# Reshaping a minibinder against a DNA-entry nuclease

The target was a DNA-entry nuclease from Paenibacillaceae, possibly just one domain of it.

Target sequence: MQGDGVRYDRYNRMLYHPDYHPNQGKPYTTKENAYLCKHYIRGQVKTLALDMGRTEHSIRQHVNELRRLGQFDHYKSMVFKDE

Starting binder: GPRFFLNGEELTHAQYVALVERFDRRKQRELNRLEAEGRLTFDQVFAISMRLDIAFGELFNGHPPNERVDAAEAFRAIDRRIERAIRRAIRANQ

Predicted complex (target, then binder):
């Protein structure tokens, strides 16, 4: 997982890198929100962040926002036809 | 990674995750309530949520392989740590 120019903070979380985080800064789609909420486990965000192409910081910020809006459980329980 | 135990019985990964999710929901409700009451700001809630994530990351990743860990004790230690952070944040707003 380590490449040239990859940087980490003091908690071993990967900082923004364009090759690993292509979706950073883009709005979250409905399918992304569902995927995020179904797979989010406190303290185990590293793989999820890489899967989604977003930093761990962005994932945690977005989860916090969804929970503040009362939407986390809605997305977690969401069912898609082709899933 | 560590082996988590509750009441002397080893937890499966799914059981551990369920305990973490239950704890997380309880703390998030507490933080949301305090923010709604004006006792914590948005930035403080976010910072405390990040502290919680770091604490569980340390719990899950910070032990020698196969170390026995009492889940109840570990969760209580995290709870005390987070409650102290909450109290400090509330005092900072007074």
């Amino acid at each position: 997982m380590q490449g040239d120019g990859v940087r980490y903070d003091r908690y071993n979380r990967m900082l923004y890198h364009p090759d690993y985080h292509p979706n950073q800064g883009k709005p979250y789609t409905t399918k992304e929100n569902a995927y995020l909420c179904k797979h989010y486990i406190r303290g185990q965000v590293k793989t999820l962040a890489l899967d989604m192409g977003r930093t761990e910081h962005s994932i945690r910020q977005h989860v916090n926002e969804l929970r503040r809006l009362g939407q986390f459980d809605h997305y977690k329980s969401m069912v898609f036809k082709d899933e | 990674g560590p082996r988590f135990f509750l009441n002397g019985e080893e937890l499966t990964h799914a059981q551990y995750v369920a305990l973490v999710e239950r704890f997380d929901r309880r703390k998030q409700r507490e933080l949301n309530r305090l923010e709604a009451e004006g006792r914590l700001t948005f930035d403080q809630v976010f910072a405390i949520s990040m502290r919680l994530d770091i604490a569980f990351g340390e719990l899950f990743n910070g032990h020698p392989p196969n170390e026995r860990v009492d889940a109840a004790e570990a969760f209580r230690a995290i709870d005390r740590r987070i409650e102290r952070a909450i109290r400090r944040a509330i005092r900072a707003n007074q």

All structures and binding effects here were computed, not measured, and may be mistaken.

## 1. Binder Phe42 and Met50

The first mutant put glutamine in place of Phe42, which lay against target Arg68, and aspartate in place of Met50, which touched target Arg13 and Arg60. Bearing these substitutions, the binder was predicted to bind more strongly. Gln42 kept its contact, and Asp50 formed a salt bridge with Arg13. An acid plausibly suited this positive patch, though either change could have contributed. Both entered the parent sequence, the best design so far.

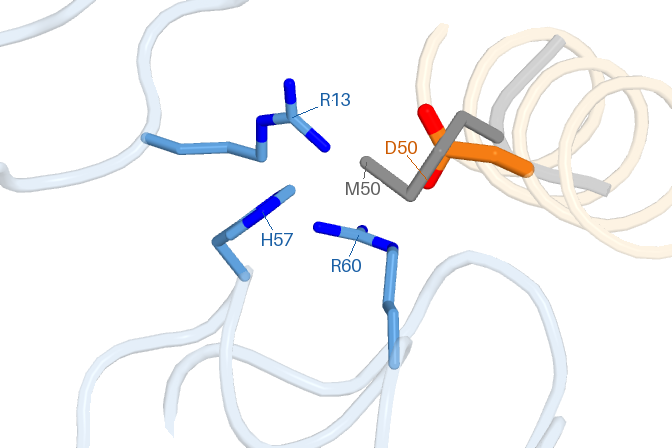
Aspartate replacing binder Met50 near target Arg13, His57 and Arg60, with old side chains gray, new ones orange and target residues blue. Here and below, any dashes link polar atoms that lie close in one sampled model; the discussion ignores those that don't recur across predictions.

## 2. Binder Asp53 and Ile54

Glycine replaced Asp53, which hydrogen-bonded to target Tyr40 and paired with target Arg42 and Arg60. Valine replaced Ile54, which rested on target Tyr11. What followed for predicted binding was severe impairment, with no reliable docking. Glycine probably cost a central charge and loosened the binder's second helix.

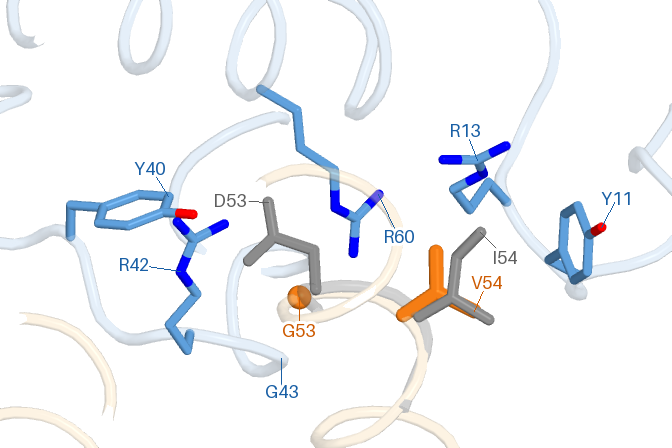
Binder Gly53 and Val54 overlaid on the parent pose near target Tyr11, Arg42 and Arg60.

## 3. Binder Arg25 and Ser49

Leucine took the place of Arg25, salt-bridged to target Asp73, and asparagine that of Ser49, hydrogen-bonded to target Arg42 and Asn64. Our model estimated that binding hardly changed. Leu25 made no lasting contact, while Asn49 still bonded to Arg42 and leaned on Asn64. The Asp73 bridge looked dispensable, but the parent sequence stayed.

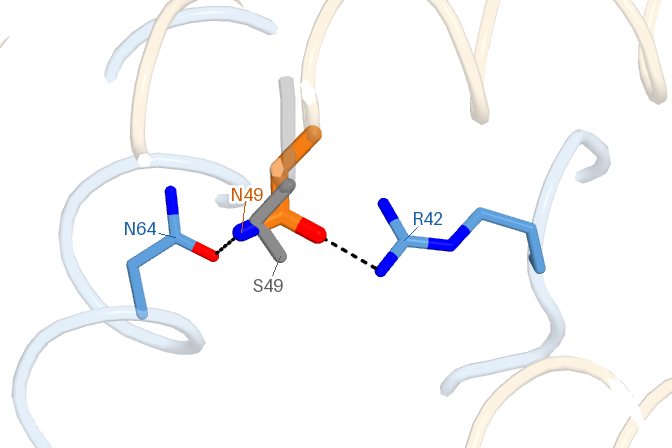
Asparagine replacing binder Ser49 beside target Arg42 and Asn64.

## 4. Binder Gln28 and Phe60

This mutant had arginine in place of Gln28, which lay along target Arg67, and leucine in place of Phe60, which touched target Gln44. It was predicted to bind far less strongly and found no convincing pose. Repulsion between the new arginine and Arg67 was a likely cause.

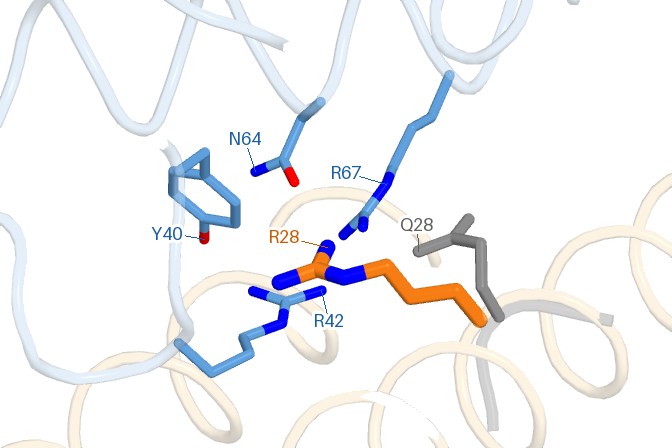
Binder Arg28 overlaid on the parent pose near target Arg42, Asn64 and Arg67.

## 5. Binder Arg25 and Glu35

Glutamate replaced Arg25, the partner of target Asp73, and aspartate replaced Glu35, which then only grazed target Arg68. The computed result was a steep loss of binding, with no trustworthy placement. Leucine had been tolerated at position 25, so the trouble may have been an acid facing Asp73, the shorter reach of Asp35, or both.

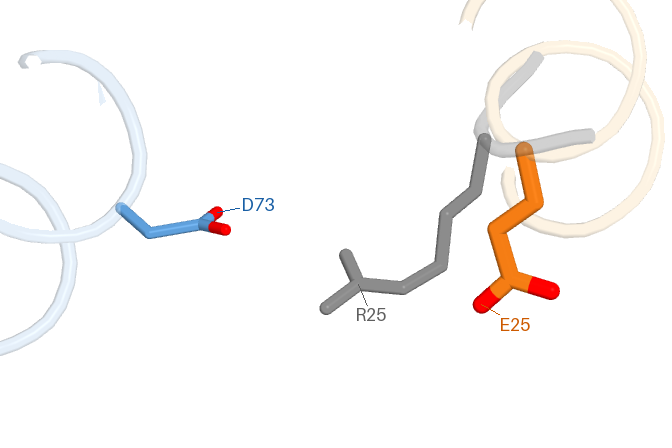
Binder Glu25 overlaid on the parent pose near target Asp73.

## 6. Binder Phe46 and Ser49

Methionine went in place of Phe46, which touched target Gln61 and Asn64, and leucine in place of Ser49, hydrogen-bonded to target Arg42 and Asn64. Our model estimated that the pair greatly boosted binding. Met46 kept the ring's partners, Leu49 traded hydrogen bonds for packing on Asn64, and binder Gln28 gained a hydrogen bond to Asn64. Together, flexible methionine and nonpolar leucine may have fitted the target helix more snugly. Both joined the parent sequence.

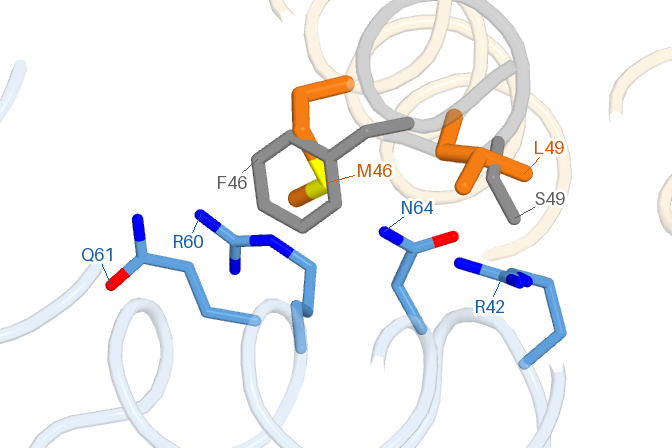
Binder Met46 and Leu49 with target Arg42, Arg60, Gln61 and Asn64.

## 7. Binder Glu35 and Phe56

Lysine replaced Glu35, now salt-bridged to target Arg68, and leucine replaced Phe56, which lay on target Arg42. With these substitutions, the modelled binder held the target much more weakly. Lys35 put positive charge close to Arg68, presumably turning attraction into repulsion. Leu56 still touched Arg42, but lacked an aromatic face for it.

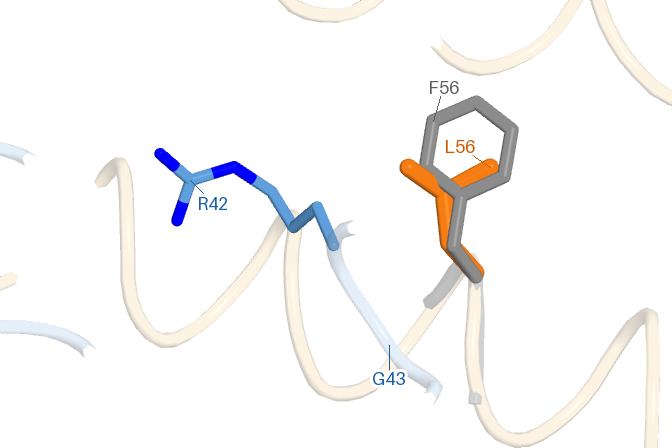
Leucine replacing binder Phe56 near target Arg42 and Gly43.

## 8. Binder Leu52 and Asp53

Methionine replaced Leu52, another neighbor of target Arg42. Phenylalanine replaced Asp53, which touched that arginine, paired with target Arg60 and bonded to the target's Gly43 backbone. Predicted binding was badly impaired, and docking became uncertain. A bulky, uncharged ring seemed ill suited to this polar site.

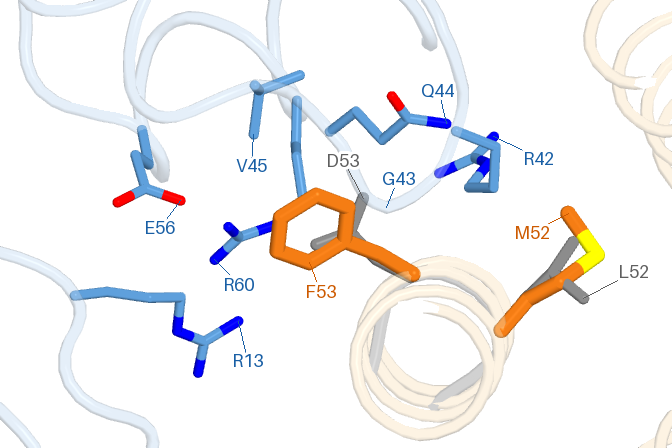
Binder Met52 and Phe53 overlaid on the parent pose near target Arg42, Gly43 and Arg60.

## 9. Binder Asn32 and Leu52

This mutant carried glutamine in place of Asn32, which brushed target Arg67 and Arg68, and isoleucine in place of Leu52, next to target Arg42. Our model estimated essentially unchanged binding. Gln32 hydrogen-bonded to the Arg68 backbone and Ile52 kept its packing. Gains may have been offset by losses, including binder Asp50's bridge to target Arg13. Neither change was kept.

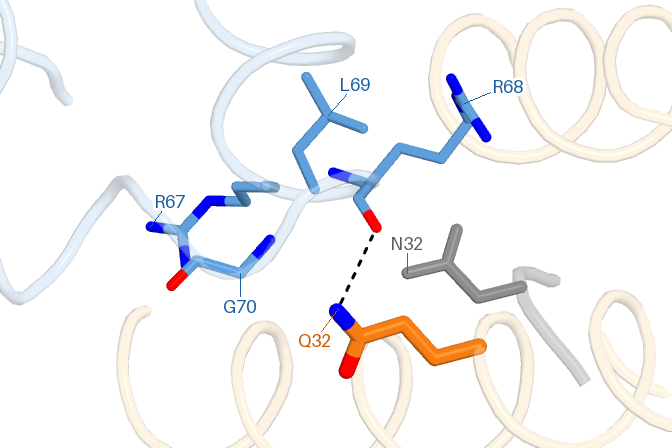
Glutamine replacing binder Asn32 near target Arg67 and Arg68.

## 10. Binder Asp24 and Ile54

Glutamate replaced Asp24, which formed salt bridges with target Arg42 and Arg67, and valine replaced Ile54, on target Tyr11. So altered, the binder was expected to bind far less strongly. Yet Glu24 kept the bridges and Val54 still touched Tyr11, so the contacts did not explain the drop.

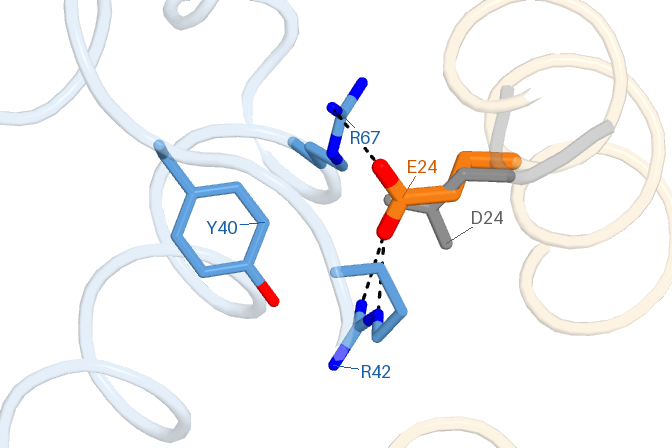
Glutamate replacing binder Asp24 near target Tyr40, Arg42 and Arg67.

## 11. Binder Asp24 and Met46

Glutamine went in place of Asp24, the acid between target Arg42 and Arg67, and aspartate in place of Met46, which lay against target Gln61 and Asn64. A large predicted impairment followed, without a dependable pose. The mutant had probably lost both charge pairing and nonpolar packing.

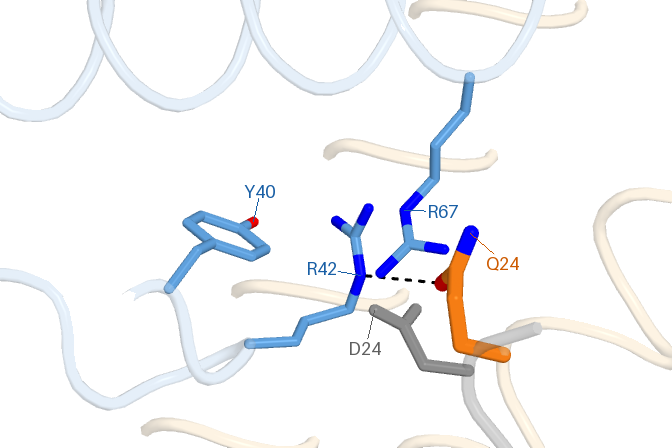
Binder Gln24 with target Tyr40, Arg42 and Arg67.

## 12. Binder Glu35 and Asp53

Glutamine replaced Glu35, paired with target Arg68, and glycine replaced Asp53, which engaged target Arg42, Gly43 and Arg60. Our model estimated sharply diminished binding. The binder shifted: Gln35 had no stable partner, Gly53 made a backbone hydrogen bond to target His74, and binder Asp50 lost a bridge to Arg60. The acids had apparently helped hold the binder in position.

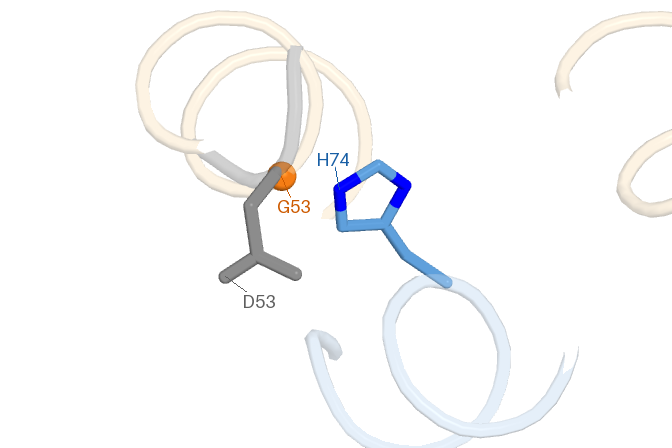
Glycine replacing binder Asp53 near target His74, with the parent overlaid on the mutant's pose.

## 13. Binder Asp24 and Glu35

Threonine took the place of Asp24, bridged to target Arg42 and Arg67, and leucine that of Glu35, bridged to target Arg68. This binder was predicted to bind much less strongly. Thr24 hydrogen-bonded to Arg42 and touched Arg67, while Leu35 scarcely reached Arg68. Binder Glu21 picked up a bridge to Arg67, but that seemingly could not replace the missing charges.

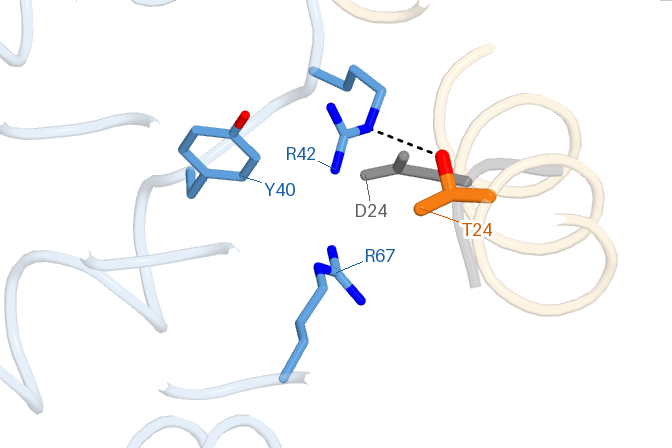
Threonine replacing binder Asp24 near target Tyr40, Arg42 and Arg67.

## 14. Binder Leu52 and Asp53

Isoleucine replaced Leu52, on target Arg42, and glutamate replaced Asp53, salt-bridged to target Arg60. The consequence for computed binding was a heavy loss. Ile52 kept its packing, while Glu53 paired with Arg42 instead of Arg60 and bonded to target Tyr40 and Gly43. Since Ile52 had been tolerated in mutant 9, suspicion fell on glutamate, which had the same charge but was perhaps too long.

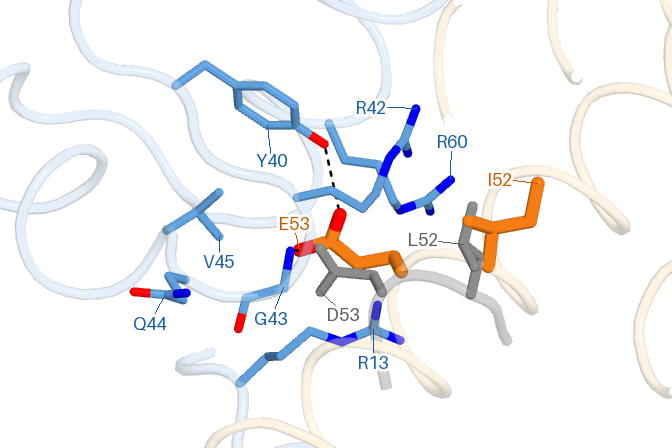
Binder Ile52 and Glu53 near target Tyr40, Arg42, Gly43 and Arg60.

## 15. Binder Asn32 and Glu58

This mutant had isoleucine in place of Asn32, at the fringe of target Arg67 and Arg68, and leucine in place of Glu58, which had no consistent target contact. Our model estimated that binding diminished. Ile32 touched Arg68, Leu58 remained without a partner, and binder Arg25 came close to Arg67. That repulsion, or having less negative charge overall, may have been responsible.

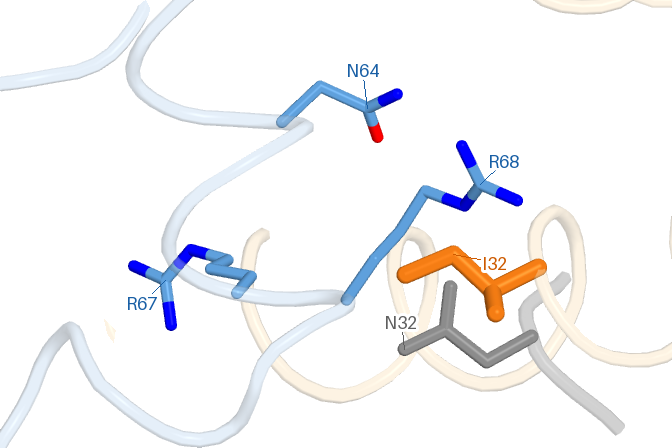
Isoleucine replacing binder Asn32 near target Asn64, Arg67 and Arg68.

## 16. Binder Glu21 and Met46

Tyrosine replaced both Glu21, salt-bridged to target Lys76, and Met46, which touched target Gln61 and Asn64. Bearing these rings, the binder was predicted to bind far more weakly, with no credible pose. A charge pair was gone, and Tyr46 may have fitted poorly, although phenylalanine had docked there earlier.

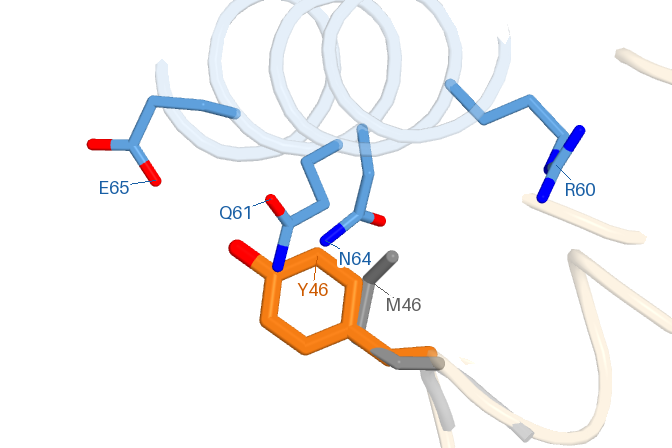
Binder Tyr46 overlaid on the parent pose near target Gln61, Asn64 and Glu65.

## 17. Binder Leu49 and Phe60

Tyrosine went in place of Leu49, which rested on target Asn64, and isoleucine in place of Phe60, on target Gln44. What followed for predicted binding was enhancement. Tyr49 reached target Arg67 as well as Asn64, and Ile60 kept its contact. Binder Val45 and Met46 gained packing on target Arg68 and Glu65, respectively, though some polar contacts went, including binder Asp50's bridge to target Arg13. Broader coverage of the target helix probably outweighed those losses. Both changes entered the parent sequence.

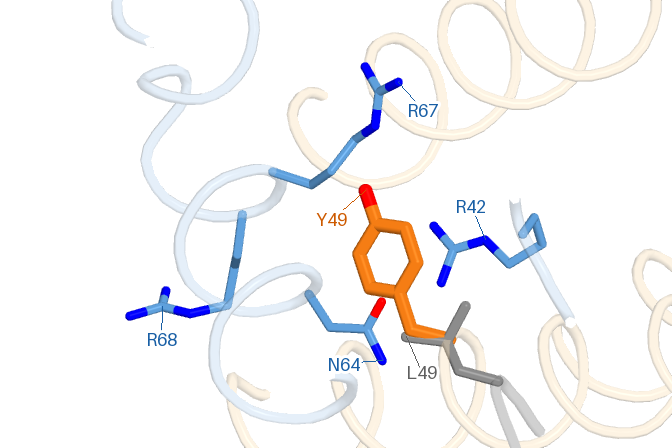
Tyrosine replacing binder Leu49 near target Arg42, Asn64, Arg67 and Arg68.

## 18. Binder Ile54 and Phe56

Phenylalanine replaced Ile54, against target Tyr11, and glutamine replaced Phe56, against target Arg42. Our model estimated much weaker binding and could not place the binder with confidence. Crowding at Tyr11 or losing the ring over Arg42 could each have explained it.

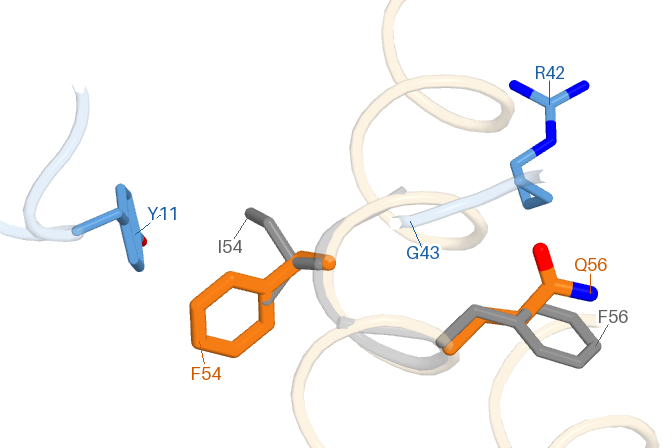
Binder Phe54 and Gln56 overlaid on the parent pose near target Tyr11, Arg42 and Gly43.

## 19. Binder Met46 and Asp50

Arginine took the place of Met46, which touched target Asn64, Glu65 and Arg68, and serine that of Asp50, paired with target Arg60. The mutant was predicted to bind far less strongly and had no reliable pose. Adding a positive charge and removing a negative one likely clashed with this arginine-rich surface.

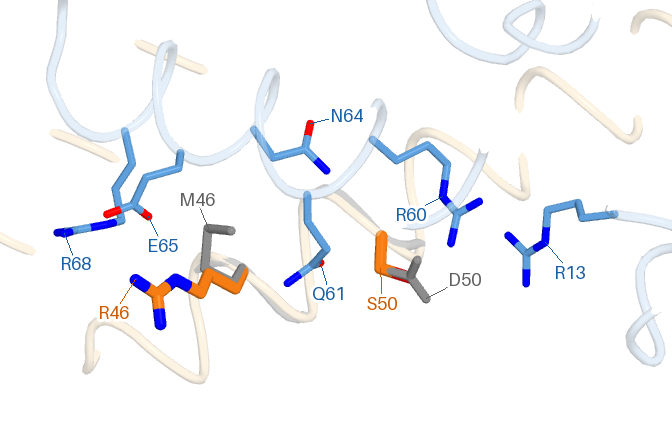
Binder Arg46 and Ser50 overlaid on the parent pose near target Arg60, Asn64, Glu65 and Arg68.

## What the target wanted

Mutant 17 was the best overall, with a confidently modelled interface and far stronger predicted binding than the start. It carried Gln42, Met46, Tyr49, Asp50 and Ile60.

Final binder: GPRFFLNGEELTHAQYVALVERFDRRKQRELNRLEAEGRLTQDQVMAIYDRLDIAFGELINGHPPNERVDAAEAFRAIDRRIERAIRRAIRANQ

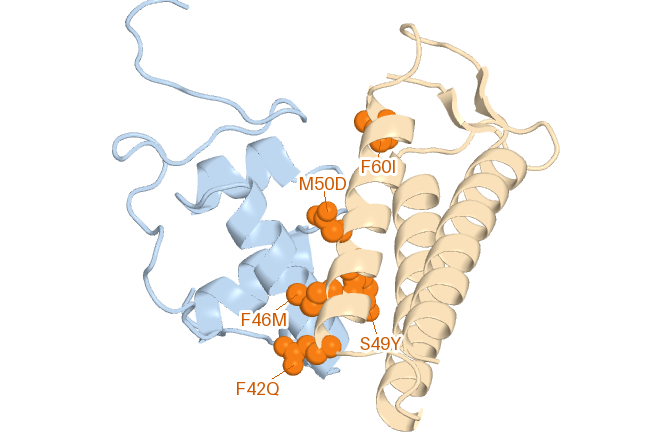
The final complex, with the target pale blue, the binder pale orange and side chains that differ from the start as orange spheres.

The predictions favored acids facing the target's arginines: binder Asp24 at Arg42 and Arg67, Glu35 at Arg68, Asp50 at Arg60, and Asp53 at Arg42. Length seemed to matter too, since mutants swapping aspartate and glutamate at positions 24, 35 or 53 all fared much worse.

Around those charges, the predictions favored close packing: binder Met46 and Tyr49 along the target helix near Asn64, Phe56 and either leucine or isoleucine at position 52 on target Arg42, Ile54 on target Tyr11, and Ile60 on target Gln44.

Because changes came in pairs, individual preferences remained inferences. The predictions argued against neutralizing the key acids, putting positive charge at binder positions 28, 35 or 46, resizing Ile54, or removing the ring of Phe56.